Editing a minibinder against an Oscillibacter sigma factor

The target is a sigma-70 family RNA polymerase sigma factor from Oscillibacter, or possibly one domain of it: MKTTWTEEEETRFESLYKIEYAGLLRYAKSTLQSHGLWHCSVSGRAEEVVQEMFTFAWEAREDLFSSKSPTGWLYRALYYKVLEALNEDRLWVKRMIQISEQDSAAPDGTLSLKVELLGIISTDDYLLLKRFYMDGFTYAELCEETNLKKSALAMRLKRIKERIQREYESQ

The starting design is a minibinder of 63 residues: SSREILDNARRIERRLQAGERVSAEEFRAAHAAVARIPPDEFPDETARVLPRLFVTYALNTPP

Co-folded model of the target and the binder:
């Protein structure tokens, strides 16, 4: 009984997925976090990027299986998917700002605020700023949620505001 | 009226930029009022005022 090449490819691909997934996900999270994302969370986006990379890898499986280093091939493919995601994140924010300026405000109005700040600061920084200034969270509540000391939280808020100030001044 | 709501938000921005303190309560009330303006009234102005009012408040209000 002969194994079809499709069944053999699926088995080999599944093995690579199981072996490499955790390392690839860690790499995507680390790289996205170091560059910052503007319109989505790092953890959620990293999972999407890794899945998109594996979809591409299956489509290009002849190249993957022919590689002298399938692990190295996967990390290079992931690197390009991460770059793609960073570029899409920046373009998406710019398009949302343009849409907000041309069309009516979002029904609750918070989308317009989110789009403007996500063109300047990361999602996590936006949420922190919003929780403190808009939603009225106290230092104590935010320190507990972030696992930061009060001084570290104050410094982070200061850096977020300085970043916004610089971007508004350069316009 | 929606015009009055937008005018009040711009006045708060000017007060903040002039160094006046604006309470969190006054800021949140003004911001919420602008956010509730019907989407077909002043859509361009509303879209610009919402982020600008928040940023102006945050930049001019010590933690």
């Amino acid at each position: 009984m002969k194994t079809t090449w499709t069944e053999e490819e699926e088995t080999r691909f599944e093995s690579l997925y199981k072996i490499e997934y955790a390392g690839l996900l860690r790499y995507a999270k680390s790289t996205l976090q170091s560059h910052g994302l503007w319109h989505c969370s790092v953890s959620g986006r990293a999972e999407e990027v890794v899945q998109e990379m594996f979809t591409f890898a299956w489509e290009a499986r002849e190249d993957l299986f022919s590689s002298k280093s399938p692990t190295g091939w996967l990390y290079r493919a992931l690197y390009y998917k991460v770059l793609e995601a960073l570029n899409e994140d920046r373009l998406w924010v710019k398009r949302m700002i343009q849409i907000s300026e041309q069309d009516s405000a979002a029904p609750d109005g918070t989308l317009s605020l989110k789009v403007e700040l996500l063109g300047i600061i990361s999602t996590d920084d936006y949420l922190l700023l919003k929780r403190f200034y808009m939603d009225g969270f106290t230092y104590a509540e935010l320190c507990e949620e972030t696992n930061l000391k009060k001084s570290a939280l104050a410094m982070r808020l200061k850096r977020i505001k300085e970043r916004i100030q610089r971007e508004y001044e350069s316009q | 009226s929606s015009r009055e709501i937008l005018d009040n938000a711009r006045r708060i921005e000017r007060r903040l930029q002039a160094g006046e303190r604006v309470s969190a309560e006054e800021f949140r009330a003004a911001h919420a009022a602008v956010a509730r303006i019907p989407p077909d009234e002043f859509p361009d102005e509303t879209a610009r005022v919402l982020p600008r009012l928040f940023v102006t408040y945050a930049l001019n209000t010590p933690p």

The site is largely helical and mixes leucines with methionine, tyrosines and lysines. The binder meets it mainly through helix 3. There Pro51 rests on target Leu113, Phe54 lies against Leu129, Lys130, Tyr133 and Met134, and Val55 touches Leu117 and Tyr168. Binder Tyr57 and Ala58 sit against target Tyr133, and Leu59 against Lys161 and Ile164. From helix 2, binder Phe27 and His31 reach target Met134, while the binder's tail runs past Phe132, Tyr133 and Lys161.

All structures and changes in binding here come from computation, not measurement. Each trial edits the current lead, the best design so far, which is initially the starting design.

Trial 1. Grafting alanine 47 to arginine and threonine 61 to arginine onto the current lead loosens its predicted grip on the target. Binder Ala47, in helix 3, has no stable contact, but Thr61 in the tail leans on target Tyr133 and makes backbone hydrogen bonds to Tyr133 and Lys161. The variant cannot be placed reliably. An arginine near Lys161 might be repelled, though either edit could be responsible, and both are dropped.

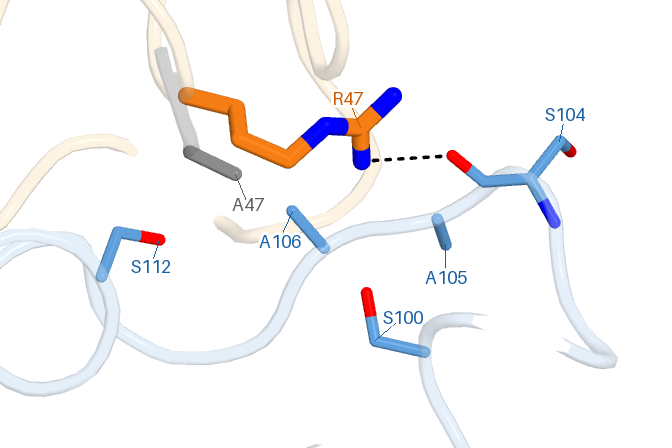
Alanine 47 to arginine near target Ser104, Ala105 and Ser112, with the old side chain gray, the new one orange and target residues blue. Each close-up shows one of several predicted models, with close polar atoms joined by dashes; only those that persist from model to model count as bonds in the text.

Trial 2. Due to leucine 50 to isoleucine and phenylalanine 54 to lysine, the modelled interaction is undermined. Binder Leu50 has no lasting partner, whereas Phe54 lies on the largely nonpolar patch around target Leu129 and Met134. No dependable complex emerges. Burying a charge in that patch is the likelier cost, but the pair does not isolate it.

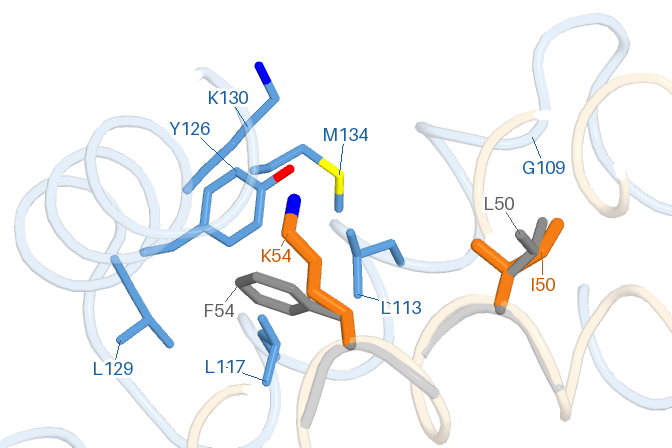
Phenylalanine 54 to lysine and leucine 50 to isoleucine, overlaid on the earlier pose, with target Leu113, Leu129 and Met134.

Trial 3. The model says leucine 50 to lysine with phenylalanine 54 to tyrosine weakens the interface. The binder keeps a ring at 54, yet its position on the target becomes uncertain. The added hydroxyl may sit poorly by target Leu129 and Met134, or the new charge a helical turn away may interfere.

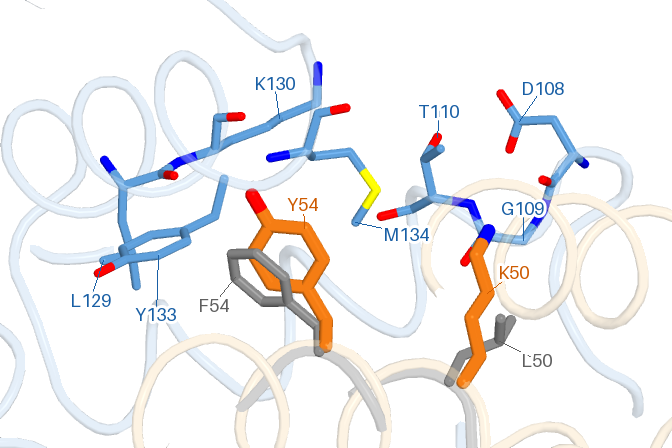
Phenylalanine 54 to tyrosine and leucine 50 to lysine, overlaid on the earlier pose, with target Thr110, Tyr133 and Met134.

Trial 4. Introducing phenylalanine 54 to lysine alone is predicted to loosen the current lead's grip. Again there is no trustworthy placement, so the lysine does harm without any edit at 50. Plausibly it gives up the ring's nonpolar contact while bringing a positive charge close to target Lys130.

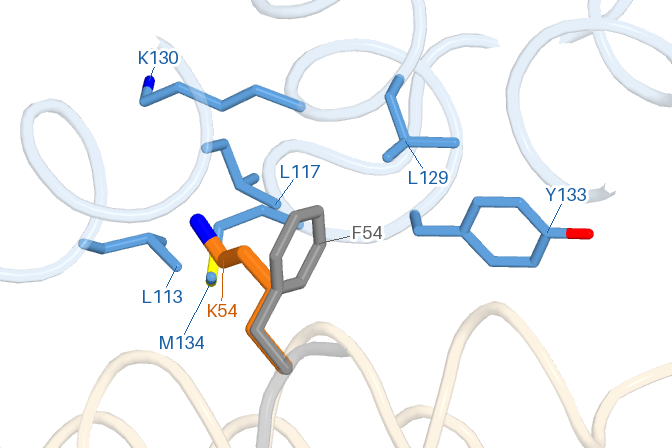
Phenylalanine 54 to lysine, overlaid on the earlier pose, with target Leu129, Lys130 and Met134.

Trial 5. With aspartate 44 to tyrosine and alanine 47 to glycine, the predicted strength of the interaction is about the same. Neither helix 3 position holds the target beforehand. The binder now shifts, with Tyr44 against target Arg90 and Gly47 grazing Ser112. These contacts bring no clear gain, and the edits are not kept.

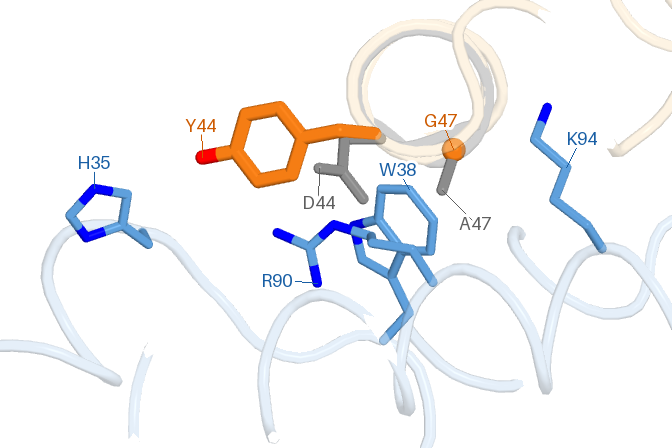
Aspartate 44 to tyrosine and alanine 47 to glycine, with the old binder overlaid on the new pose, near target Trp38 and Arg90.

Trial 6. The model indicates that phenylalanine 54 to alanine weakens the interface. A methyl group presumably cannot cover target Leu129, Lys130, Tyr133 and Met134 as the ring does, and the variant finds no convincing seat. Since no charge is added, this design seems to depend on the ring's contacts themselves.

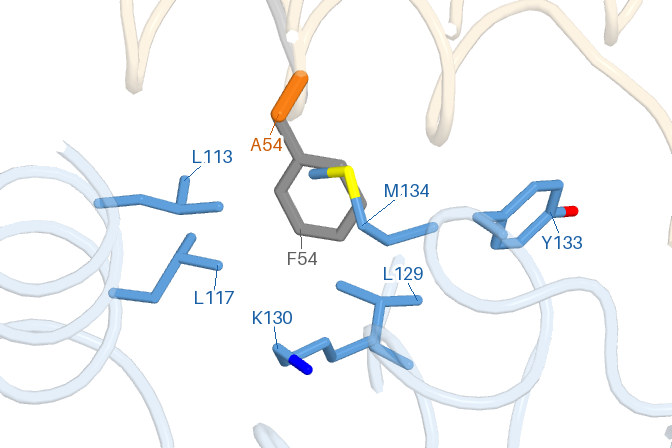
Phenylalanine 54 to alanine, overlaid on the earlier pose, with target Leu129, Tyr133 and Met134.

Trial 7. Grafting alanine 47 to proline and phenylalanine 54 to glutamine onto the current lead loosens its computed grip. The arrangement of the complex is unresolved. Glutamine offers a polar amide where the ring meets target Leu129 and Met134, and proline may distort the binder's helix 3, so either could contribute.

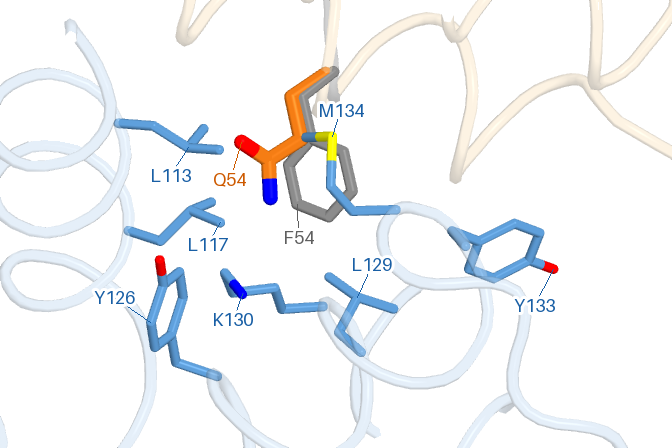
Phenylalanine 54 to glutamine, overlaid on the earlier pose, with target Leu129, Tyr133 and Met134.

Trial 8. Due to phenylalanine 54 to glutamate, the predicted interaction is undermined. Glutamate could in principle pair with target Lys130, but no reliable complex appears. Losing the ring and stripping water from a carboxylate probably cost more than that pairing could repay. The starting design remains the current lead.

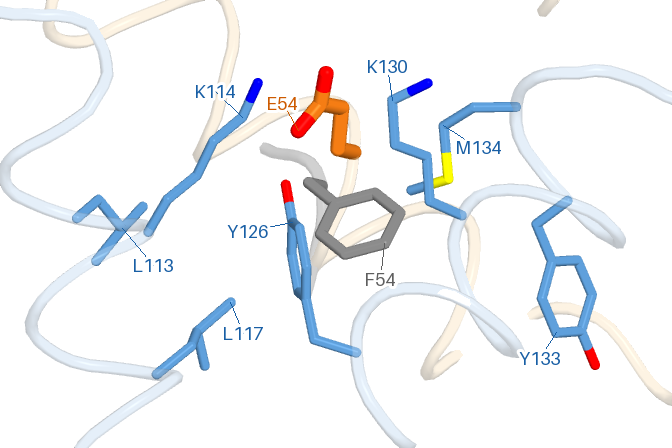
Phenylalanine 54 to glutamate, with target Leu113, Lys114, Lys130 and Met134.

Trial 9. The model says histidine 31 to phenylalanine with alanine 58 to valine strengthens the interface. Binder His31 touches only target Met134, whereas Phe31 also reaches Thr110 and Leu113. Val58 keeps alanine's contact with target Tyr133 and its backbone hydrogen bond to Lys161, and now presses against that lysine too. The binder shifts, bringing Leu50 onto target Thr110 and Phe54 among Leu113, Leu117, Leu129 and Met134. Added nonpolar surface is a reasonable explanation, though neither edit can be credited alone. Both are carried forward.

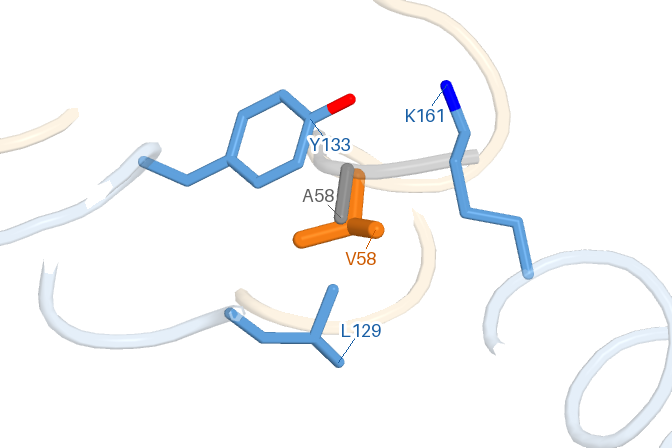
Alanine 58 to valine, with target Leu129, Tyr133 and Lys161.

Trial 10. Building phenylalanine 54 to tryptophan and valine 55 to threonine into the current lead loosens its predicted hold. Binder Trp54 meets the same partners as phenylalanine, while Thr55 keeps target Tyr168 but loses Ile164. The binder moves, and Leu50 leaves target Thr110. The bigger ring may crowd the interface, or threonine's hydroxyl may suit its nonpolar surroundings poorly.

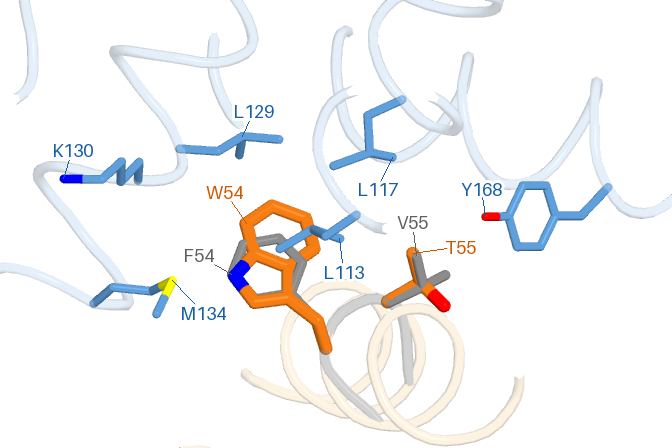
Phenylalanine 54 to tryptophan and valine 55 to threonine, with the old binder overlaid on the new pose, near target Leu113, Leu117 and Tyr168.

Trial 11. After aspartate 44 to tryptophan, the modelled interaction is essentially undisturbed. Binder Asp44 has no regular partner, and Trp44 settles against target Trp38. As with tyrosine here, an extra contact at the rim seems worth little, and the current lead stands.

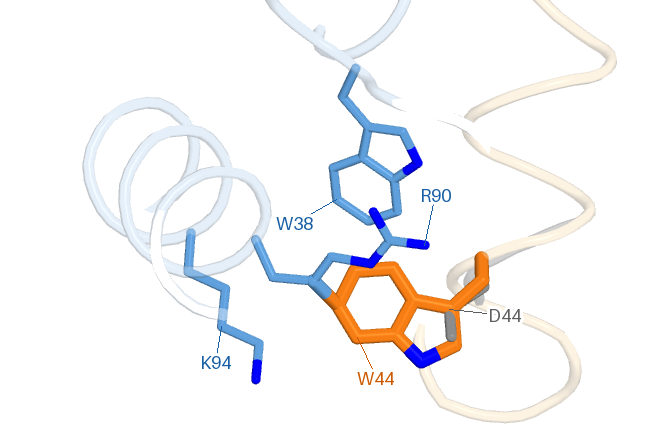
Aspartate 44 to tryptophan, with the old binder overlaid on the new pose, near target Trp38, Arg90 and Lys94.

Trial 12. According to the model, alanine 29 to aspartate with arginine 36 to serine leaves the interface about as strong as before. Neither helix 2 position engages the target consistently before or after, which probably explains why the change in charge matters so little. The edits are set aside.

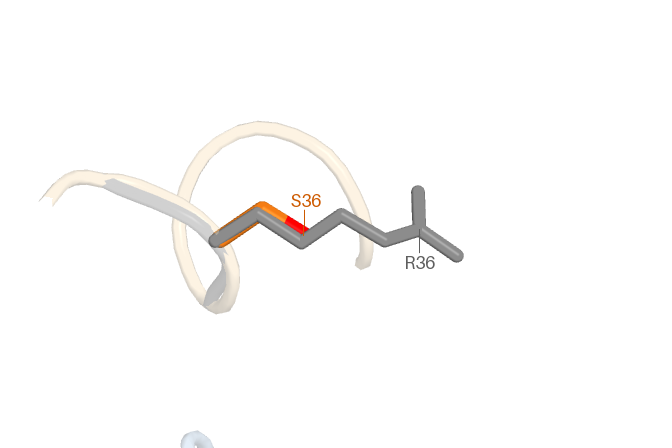
Arginine 36 to serine, with the old binder overlaid on the new pose and no target residue near enough to draw.

Trial 13. Grafting phenylalanine 54 to alanine onto the current lead greatly improves its predicted grip. Binder Ala54 retains only target Leu113, giving up Leu117, Leu129 and Met134. Elsewhere, binder Val58 gains target Leu129, Arg28 gains Gly136, and Pro63 trades Tyr139 for Leu157, while Val55 loses Ile164 and Leu59 loses Lys161. The same edit is harmful in trial 6, and the two backgrounds differ only by Phe31 and Val58. My reading is that, with those larger neighbours present, the ring becomes an obstacle and its removal lets the binder seat better. Ala54 is carried forward.

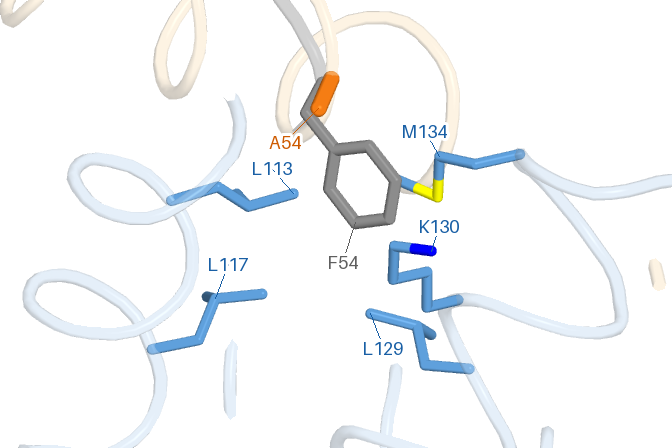
Phenylalanine 54 to alanine, with target Leu113, Leu117, Leu129 and Met134.

Trial 14. Due to arginine 28 to lysine and alanine 54 to glutamate, the computed interaction is severely undermined. In the current lead, binder Arg28 lies along target Met134 and Gly136, and Ala54 faces Leu113. The variant has no credible placement. A carboxylate against leucine is probably costly, but lysine may also fail to replace arginine's broad, flat end.

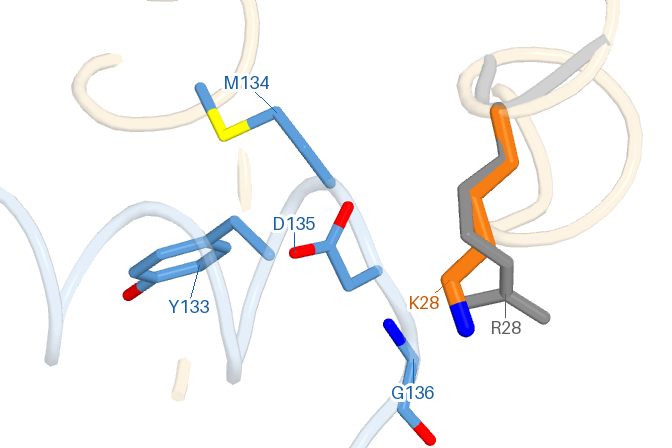
Arginine 28 to lysine, overlaid on the earlier pose, with target Met134, Asp135 and Gly136.

Trial 15. The model says glutamate 13 to methionine with aspartate 44 to tryptophan strengthens the interface. Neither binder position, in helices 1 and 3 respectively, touches the target persistently before or after, so the contacts do not explain the gain. Trp44 alone makes little difference in trial 11, but on another background, so Met13 cannot simply take the credit. Both edits join the current lead.

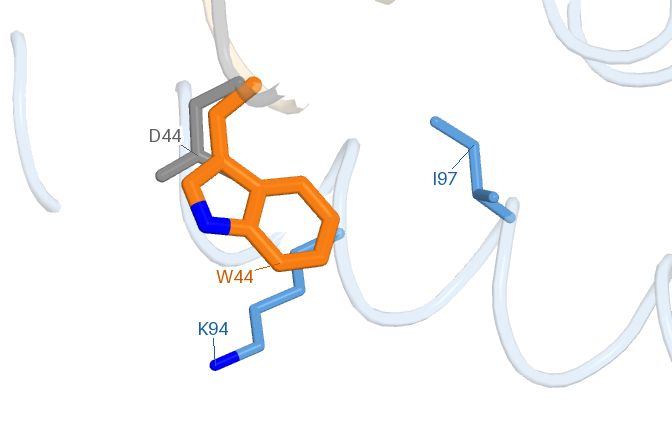
Aspartate 44 to tryptophan, with the old binder overlaid on the new pose, near target Lys94 and Ile97.

Trial 16. Introducing phenylalanine 27 to tyrosine sharply loosens the current lead's predicted grip. Binder Phe27 sits against target Met134, whereas Tyr27 only brushes Tyr133 and Met134, and the binder is displaced. The sole addition is a hydroxyl, which suggests this spot lacks either the room or a hydrogen-bonding partner for it.

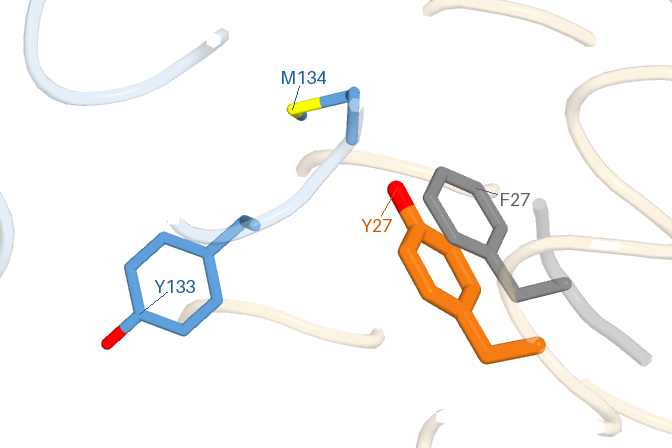
Phenylalanine 27 to tyrosine, with target Tyr133 and Met134.

Trial 17. Owing to arginine 28 to leucine and proline 62 to tyrosine, the modelled interaction is badly undermined. Beforehand, binder Arg28 contacts target Met134 and Gly136, and Pro62 just skims Lys161. Afterwards the binder cannot be positioned with confidence. Replacing Arg28 again accompanies a large loss, but removing proline could also make the tail too flexible.

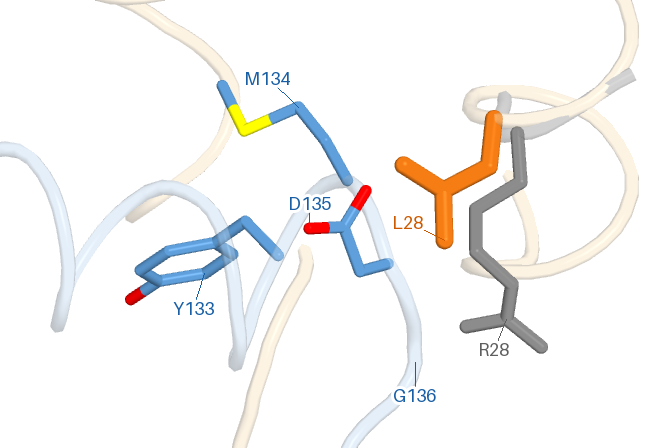
Arginine 28 to leucine, overlaid on the earlier pose, with target Met134, Asp135 and Gly136.

Trial 18. The model says phenylalanine 31 to tryptophan with arginine 48 to lysine greatly weakens the interface. Binder Trp31 keeps target Thr110 and Met134 but loses Leu113, and Lys48 gives up arginine's glancing contact with His35 and Gly36. The binder shifts, and Leu50 picks up target Gly109. The indole may be too bulky to fit between Leu113 and Met134, although its effect is not isolated. Neither edit is kept.

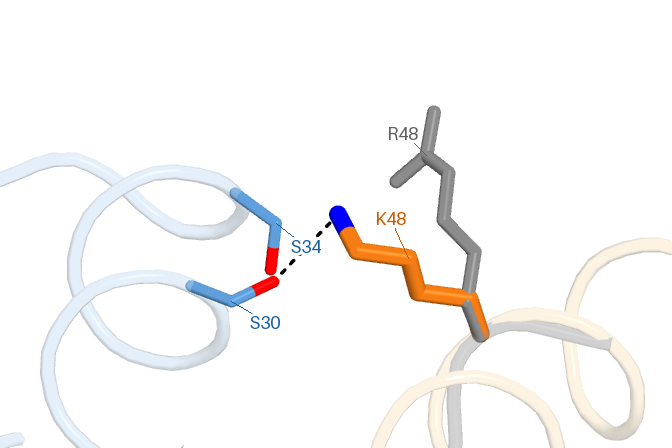
Arginine 48 to lysine, with the old binder overlaid on the new pose, near target Ser30 and Ser34.

The best design overall comes from trial 15 and carries Met13, Phe31, Trp44, Ala54 and Val58. It is predicted to bind far better than the starting design, with a confidently modelled interface.

Its sequence is: SSREILDNARRIMRRLQAGERVSAEEFRAAFAAVARIPPDEFPWETARVLPRLAVTYVLNTPP

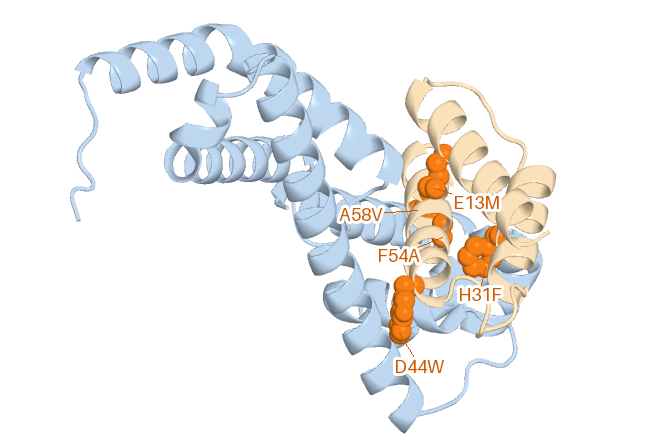
The whole final complex, with the target pale blue, the binder pale orange and side chains that differ from the start as orange spheres.

For this target, the predictions favor a closely fitted nonpolar face built from two binder helices. On helix 2, they favor phenylalanine at 27 against target Met134 and phenylalanine at 31 spanning Thr110, Leu113 and Met134. Arginine at 28, beside target Met134 and Gly136, looks worth keeping, though it is never edited alone.

On helix 3, the favored side chains are mostly compact. Binder Pro51 sits among target Trp38, Ser112, Leu113 and Glu116, Ala54 faces Leu113, and Val58 meets Leu129, Tyr133 and Lys161. Binder Val55 and Leu59 cover target Ile164, Leu50 rests on Thr110 and Tyr57 on Tyr133, while Thr61 in the tail makes a backbone hydrogen bond to Lys161.

Size at binder position 54 has to be chosen together with its neighbours: phenylalanine does best among the residues tried on the starting design, but alanine is strongly favored once Phe31 and Val58 are present. The predictions argue against charge at 54 and a hydroxyl at 27. More tentatively, since the evidence comes from paired edits, they also disfavor neutral polar groups at 54 or 55 and tryptophan at 31 or 54.